# A nanobody against a cold-shock protein

The target is a cold-shock protein: MASTKGTIKRLVTAKGFGFIAAEDGSEYFFHQSACTSTPFDELREGQAVTFDKGQGPKGPRGENVRPA

The starting nanobody, numbered sequentially along its chain, is: QVQLQESGGGLVQPGGSLRLSCAASGFTFSDYAMNWVRQAPGEGREWVSSINSGGGDTYYADSVKGRFTIARDNVKNTLYLLMDSLKSDDTAVYYCARADGNVVGELELMDSWGQGTQVTVSS

A model of the two together, with the target as the first chain:
């Protein structure tokens, strides 16, 4: 497992997606469907999370986003 | 003012190779992830490849994986795309792009674009 640590940078709650800042400063898009163990609505900006670096047709994105 | 200027496109035979470059100015290049996006005639834009700000993480669309290599030189503020084993399906205008807020990838979030360089793969 190579889980990636990050911090919720921004949530666009009305549209169901957000962004995670990884430790190197790069930001990853994630969709609410990536929140398989914790509901998207329970996430907060500034919260520490763990995620997997995945890839969709429009580029890299966060997958399996969960509290750290 | 963010400026991105692509070069290195051209006409090449199938199986050939090209190296694209993108000169960046007007922002701190080393702080941003960078992306290549292409647009074939009559089609929408297609994400091709991304690289994080430090260059340690690279990402490729399935259609180019194994054939294309993204790289960056943070001293020269230049982004590269090395394209090998080119196919006719690779014919497109290739754009260098940066997303708002240092986002890696995500085609719809790209807010700074170069003018594009034409790559044509034809026998």
């Amino acid at each position: 497992m190579a889980s990636t640590k990050g911090t919720i940078k921004r949530l666009v709650t009305a549209k169901g997606f957000g962004f995670i800042a990884a430790e190197d400063g790069s930001e990853y898009f994630f969709h609410q469907s990536a929140c398989t163990s914790t509901p998207f609505d329970e996430l907060r900006e500034g919260q520490a999370v763990t995620f997997d670096k995945g890839q969709g047709p429009k580029g890299p994105r966060g997958e399996n986003v969960r509290p750290a | 003012q963010v400026q991105l200027q692509e070069s290195g496109g051209g006409l090449v035979q199938p199986g050939g190779s090209l190296r694209l470059s993108c000169a960046a100015s007007g922002f701190t290049f080393s702080d941003y992830a960078m992306n290549w996006v292409r647009q074939a005639p009559g089609e929408g834009r297609e994400w091709v490849s991304s690289i994080n700000s430090g260059g340690g993480d690279t990402y490729y669309a399935d259609s180019v994986k194994g054939r294309f290599t993204i790289a960056r030189d943070n001293v020269k503020n230049t982004l590269y795309l090395l394209m090998d084993s080119l196919k006719s399906d690779d014919t497109a205008v290739y754009y260098c792009a940066r997303a708002d807020g240092n986002v890696v990838g995500e085609l719809e979030l790209m807010d700074s674009w170069g003018q594009g360089t034409q790559v044509t793969v034809s026998s």

None of these binders has been made or tested, so structures and outcomes alike are predictions.

## CDR3 and its neighbours

Step 1 makes two mutations, Tyr59Leu and Glu106Asp, in the starting nanobody, our template. In CDR2, Tyr59 hydrogen-bonds to target Tyr28 and rests on Pro60. In CDR3, Glu106 lies against target Phe29, pairs backbones with Lys58 and forms a salt bridge to Arg61. This variant's predicted binding is far weaker than the template's. No reliable pose emerges, but the shorter side chains may fall short of their partners.

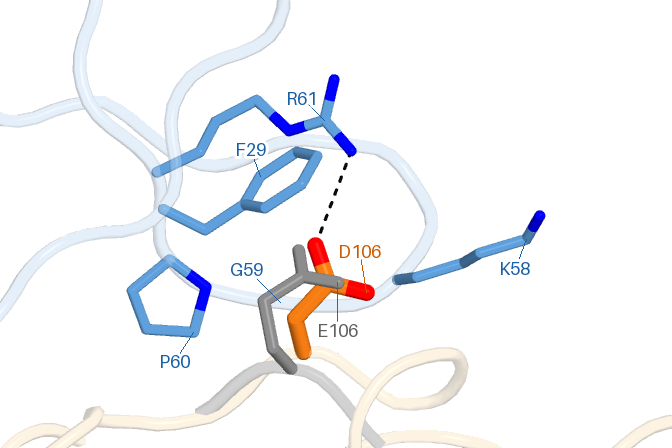
Glu106Asp, with the old side chain gray, the new one orange, and target residues including Phe29, Lys58 and Arg61 blue. Only one of the repeated predictions is pictured each time, with dashes for its possible hydrogen bonds; the text follows the consensus of the predictions, so the two can differ.

Step 2 pairs Val104Leu with Leu109Asp. Val104 bonds backbone to backbone with target Glu27 and sits on Tyr28 and Pro60, while Leu109 covers target Phe19. With both introduced, predicted affinity falls sharply. The binder cannot be placed with confidence; a carboxylate against an aromatic face is a plausible cost.

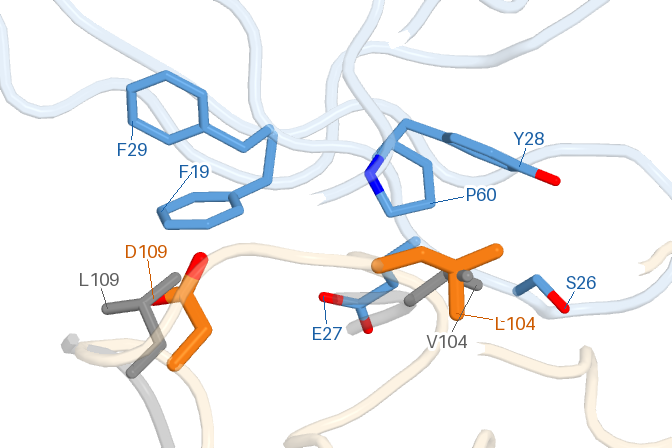
Val104Leu and Leu109Asp laid onto the template's pose, near target Phe19, Tyr28 and Pro60.

Step 3 tries Gly105Leu and Leu107Phe. Gly105 grazes target Lys58, Gly59 and Pro60, and Leu107 holds that lysine through packing and a backbone hydrogen bond. The computed call is worse. The geometry is uncertain, though extra bulk may crowd this target loop.

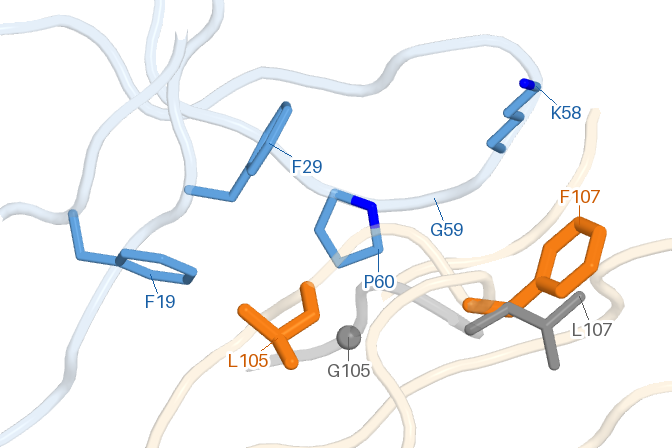
Gly105Leu and Leu107Phe beside target Phe29, Lys58 and Pro60.

Step 4 is Gly101Tyr, at a residue that only brushes target Glu27. The bottom line is much poorer predicted binding. There is no dependable pose, but CDR3 may need glycine's small size or backbone freedom here.

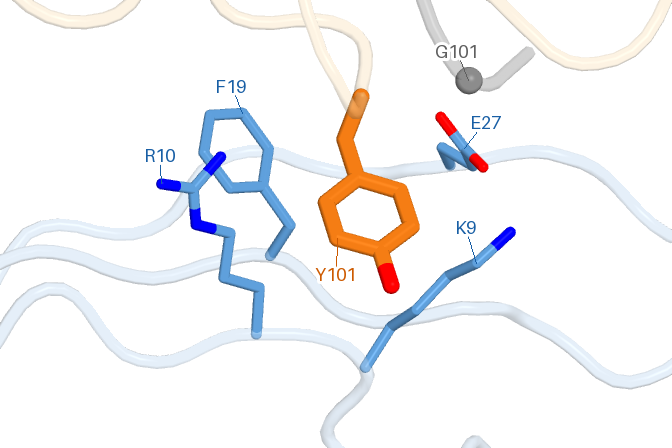
Gly101Tyr with target Lys9, Arg10, Phe19 and Glu27.

Step 5 combines Asn102Ile and Leu107Asp. Asn102 hydrogen-bonds to the backbone of target Gly25 and pairs main chains with Glu27; Leu107 lies along target Lys58. Under these mutations, expected affinity drops steeply, and the pose is unresolved. Isoleucine cannot make a side-chain hydrogen bond and aspartate offers little nonpolar surface, so either could be responsible.

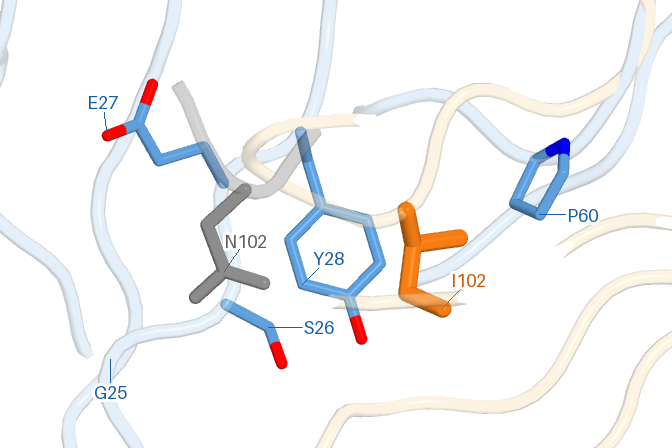
Asn102Ile laid onto the template's pose, near target Gly25, Ser26 and Glu27.

Step 6 brings Asp31Ser and Val103Tyr. Asp31, in CDR1, has no consistent partner, whereas Val103 leans on target Phe19. The variant is predicted to bind more weakly than the template. Without a trustworthy pose I can only suspect that tyrosine is too large for the space.

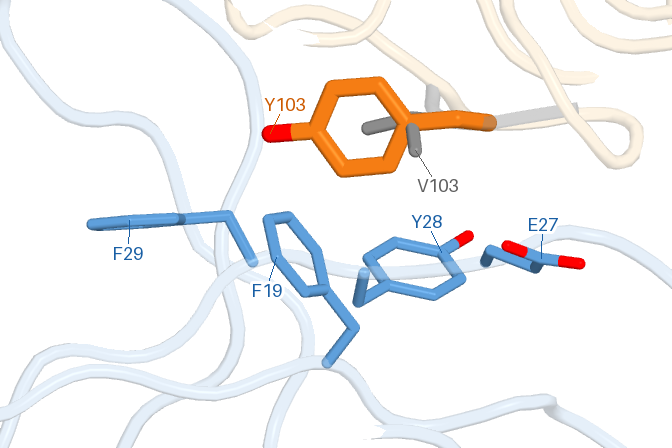
Val103Tyr among target Phe19, Glu27, Tyr28 and Phe29.

## The CDR2 edge and the aromatic patch

Step 7 joins Asn52Ser to Val104Leu. Asn52 hydrogen-bonds to target Asp24, and Val104 sits on target Tyr28 and Pro60. With these introduced, modelled affinity holds steady, and the template stays. Leu104 keeps valine's contacts and reaches target Ser26, while Ser52 only skims the surface. Binder Ser53 gains a bond to target Asp24's backbone, but CDR3 loses the bridge to target Arg61 and some hold on Lys58. Gains and losses may cancel. Since leucine is tolerated here, Leu109Asp looks the likelier problem in step 2.

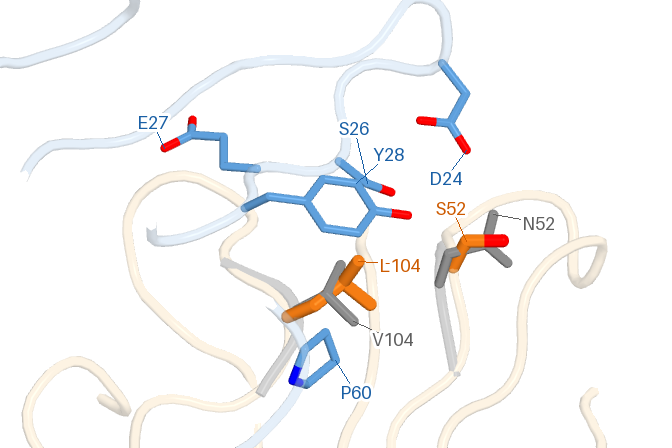
Val104Leu and Asn52Ser with target Asp24, Ser26, Tyr28 and Pro60.

Step 8 makes Asn52Asp and Leu109Ala, at the residues meeting target Asp24 and Phe19 respectively. The upshot is far poorer predicted binding, with no settled pose. Asp52 would face a like charge, and alanine would cover less of the ring; either may contribute.

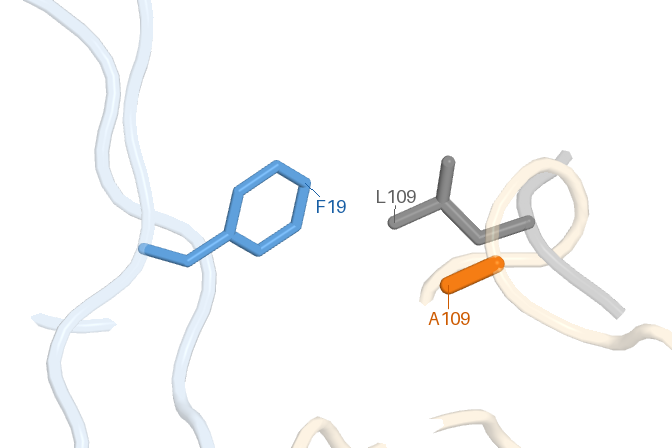
Leu109Ala laid onto the template's pose, beside target Phe19.

Step 9 alters CDR2 with Ser50Gly and Ser53Thr. Ser50 rests against target Pro60, and Ser53 lightly touches target Asp24 and Ser26. The computed verdict is far worse. The binder has no clear placement, and these modest contacts do not explain so large a loss.

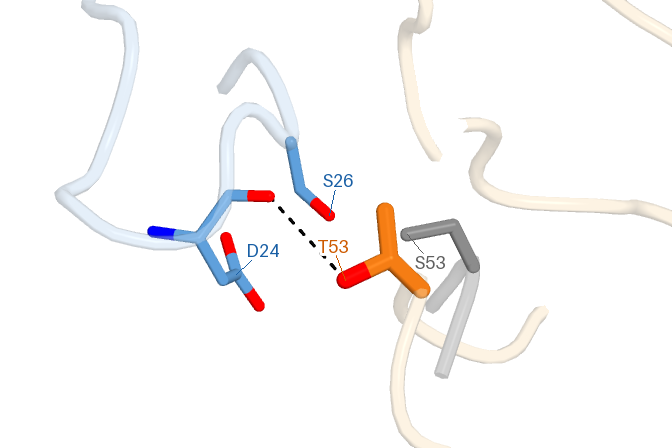
Ser53Thr near target Asp24 and Ser26.

Step 10 couples Asp57Thr with Asn102Pro. Asp57 forms a salt bridge to target Lys53 but sits near the like-charged Asp24; Asn102 bonds to target Gly25 and Glu27. Under this pair, predicted affinity goes down a long way. No pose is convincing, but proline lacks both a backbone NH and asparagine's amide, and probably disrupts pairing with the target strand.

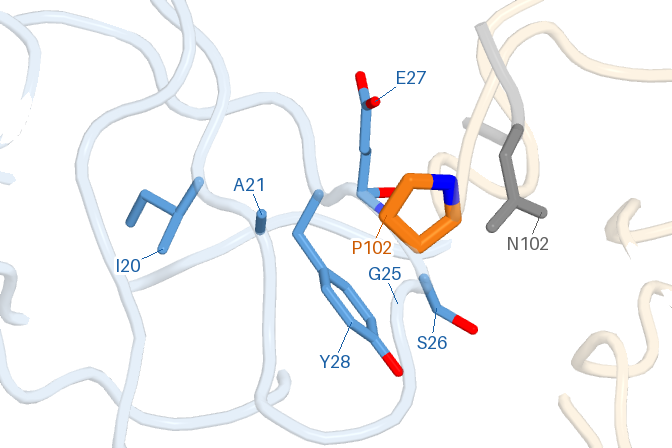
Asn102Pro laid onto the template's pose, along target Gly25, Ser26 and Glu27.

Step 11 applies Leu107Trp and Leu109Val to the leucines lying on target Lys58 and Phe19. Modelled binding is weaker than the template's. The new contacts cannot be read reliably, but both replacements are hydrophobic, which suggests that shape matters too.

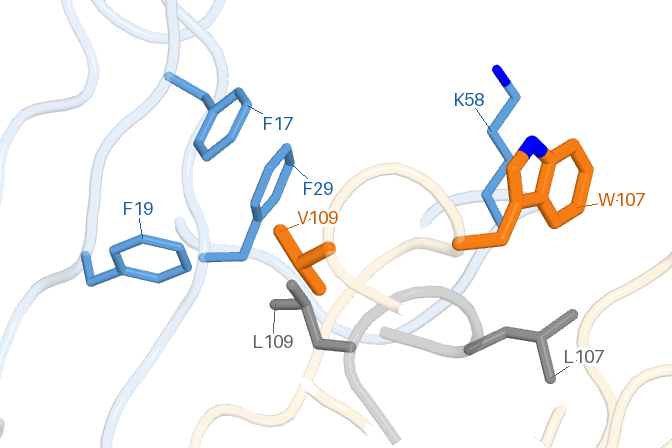
Leu109Val and Leu107Trp with target Phe17, Phe19, Phe29 and Lys58.

Step 12 combines Asp57Thr and Val103Tyr, changing partners of target Lys53 and Phe19. With both in place, expected affinity falls, again without a firm pose. Tyr103 is shared with step 6, which strengthens the suspicion of crowding without proving it.

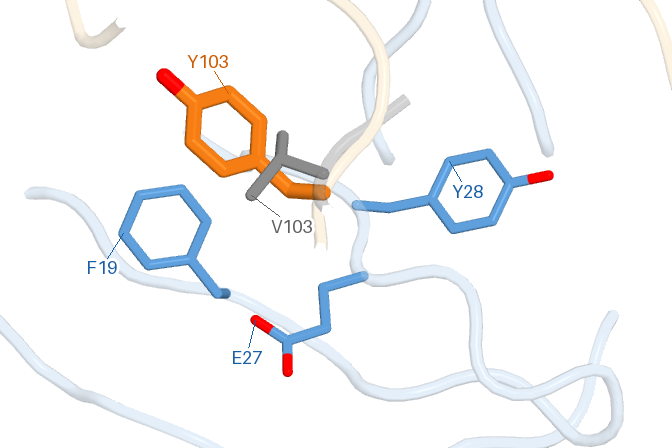
Val103Tyr beside target Phe19, Glu27 and Tyr28.

Step 13 uses Asp57Ser and Leu109Ala, trimming the acid between target Asp24 and Lys53 and the leucine on target Phe19. The computed call is no real difference, so neither is kept. Ser57 hydrogen-bonds to target Asp24, and Ala109 still reaches the ring. Binder Asp100 gains a salt bridge to target Arg10, while contacts with target Lys58 thin out. Relief of repulsion may offset the losses, and alanine's tolerance here points toward Asn52Asp in step 8.

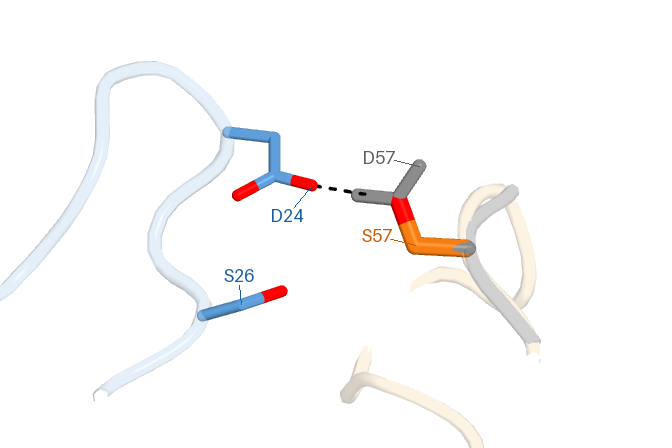
Asp57Ser near target Asp24 and Ser26, with the old binder laid onto the new pose.

## CDR3 along the target's Glu27–Phe29 strand

Step 14 is Glu106Pro. The glutamate touches target Phe29, bonds to the Lys58 backbone and pairs with Arg61. The bottom line is improved predicted binding, and this becomes the template. Pro106 nestles against target Phe29 and Lys58, and that phenylalanine gains a backbone bond from binder Val104 and packing from binder Leu109. Proline probably holds CDR3 in a shape that extends the strand pairing, outweighing the loss of glutamate's polar contacts and of hydrogen bonds from binder Asn52 and Tyr59.

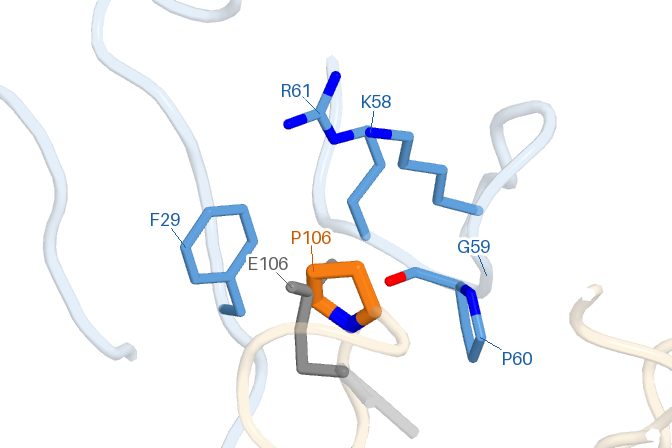
Glu106Pro with target Phe29, Lys58 and Arg61.

Step 15 adds Asp100Glu and Val104Leu. Asp100 has no stable contact; Val104 pairs backbones with target Glu27 and Phe29 and rests on Tyr28 and Pro60. Under these mutations, predicted affinity goes up greatly, and both enter the template. Neither position changes partners, but binder Tyr59 now packs against and hydrogen-bonds to target Tyr28, and binder Asn102 settles on target Ser26. Leucine may fill the site better in the proline-bearing loop, although its effect cannot be separated from that of Glu100.

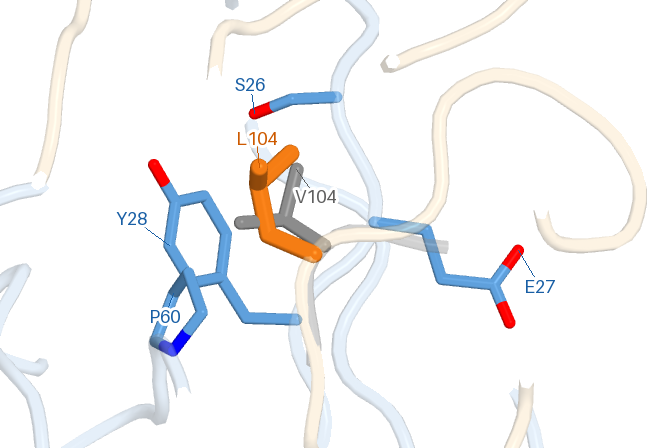
Val104Leu against target Ser26, Glu27, Tyr28 and Pro60.

Step 16 tries Asn102Leu and Pro106Met. Asn102 engages target Gly25, Ser26 and Glu27, and Pro106 lies against target Phe29 and Lys58. This variant's predicted binding is far weaker than the template's. Its pose is undetermined; losing the amide's hydrogen bond, the ring's constraint or both could account for the drop.

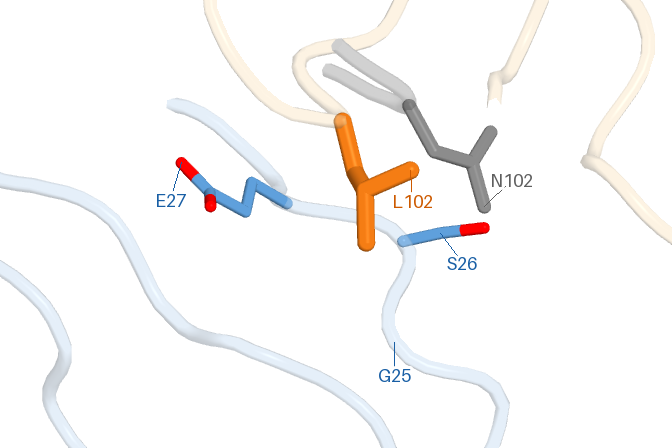
Asn102Leu beside target Gly25, Ser26 and Glu27.

Step 17 is Pro106Glu, restoring the starting residue where proline meets target Phe29 and Lys58. With glutamate back, computed affinity falls heavily. Glu106 touches target Phe29 and bonds to the Lys58 backbone, but binder Leu104 loses its backbone bond to target Phe29. That bond comes and goes with proline, supporting the idea that the ring organizes the loop.

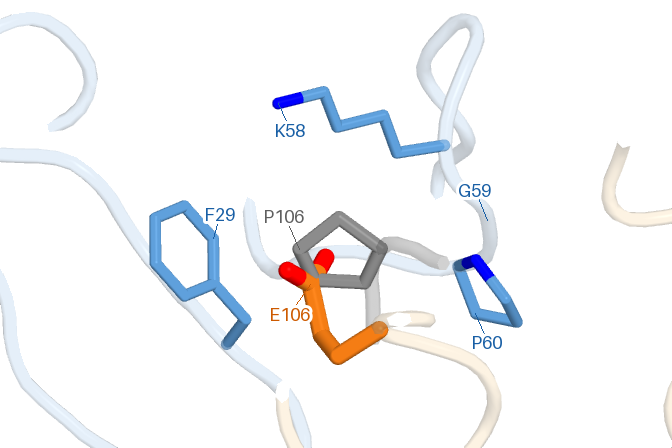
Pro106Glu with target Phe29, Lys58, Gly59 and Pro60.

## The rim near target Lys53 and Lys58

Step 18 makes Asp57Thr and Met110Tyr. Asp57 packs against and forms a salt bridge with target Lys53, close to Asp24, while Met110 has no lasting contact. The computed call is better, and both are kept. Thr57 only grazes target Asp24, Tyr28 and Lys53, and Tyr110 skims target Lys58 and Pro60. Binder Asn52 gains a bond to target Ser26 and binder Leu109 regains target Phe29, though binder Tyr59 lets go of target Tyr28. Removing a like charge may help, as may the new ring, but neither is isolated. The losses in steps 10 and 12 now look more likely to stem from the accompanying mutations.

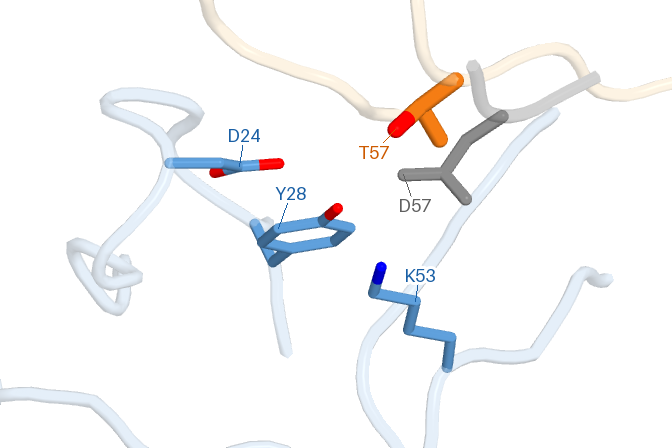
Asp57Thr near target Asp24, Tyr28 and Lys53.

## The whole interface

The best design carries Asp57Thr, Asp100Glu, Val104Leu, Glu106Pro and Met110Tyr. Its interface is confidently modelled, and it is predicted to bind far better than the start.

Its sequence is: QVQLQESGGGLVQPGGSLRLSCAASGFTFSDYAMNWVRQAPGEGREWVSSINSGGGTTYYADSVKGRFTIARDNVKNTLYLLMDSLKSDDTAVYYCARAEGNVLGPLELYDSWGQGTQVTVSS

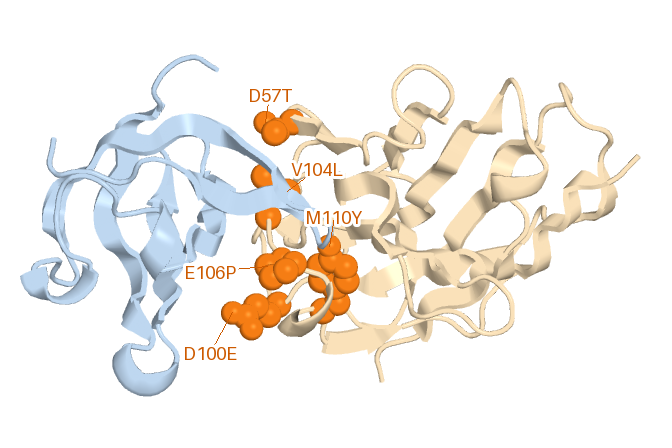
The final complex, with the target pale blue, the binder pale orange and side chains that differ from the start as orange spheres.

The predictions favor a CDR3 that pairs its backbone with target Glu27 and Phe29. On the binder, that means a hydrogen-bonding asparagine at 102, a compact valine at 103 against target Phe19, and an aliphatic residue at 104, leucine in the best design, over target Tyr28 and Pro60. Glycine at 101 and proline at 106 have the most direct support, since single mutations test each.

Around this core, binder Leu107 and Glu108 hold target Lys58, a nonpolar residue at 109 covers target Phe19 and Phe29, and binder Glu100 reaches target Arg10 in the final model. Binder Trp47, Ser50 and Tyr59 gather around target Pro60, and binder Tyr60 bonds to target Gln55. Small neutral polar residues at 52 and 57 appear to suit the edge near target Asp24.

The predictions argue against tyrosine at 101 and against giving up Pro106. Less certainly, because the evidence comes from paired mutations, they disfavor bulk at 103 or 105, replacing Asn102 or Leu107, and acids at 52 or 109. Overall they favor backbone pairing and close nonpolar packing, even at the price of a salt bridge.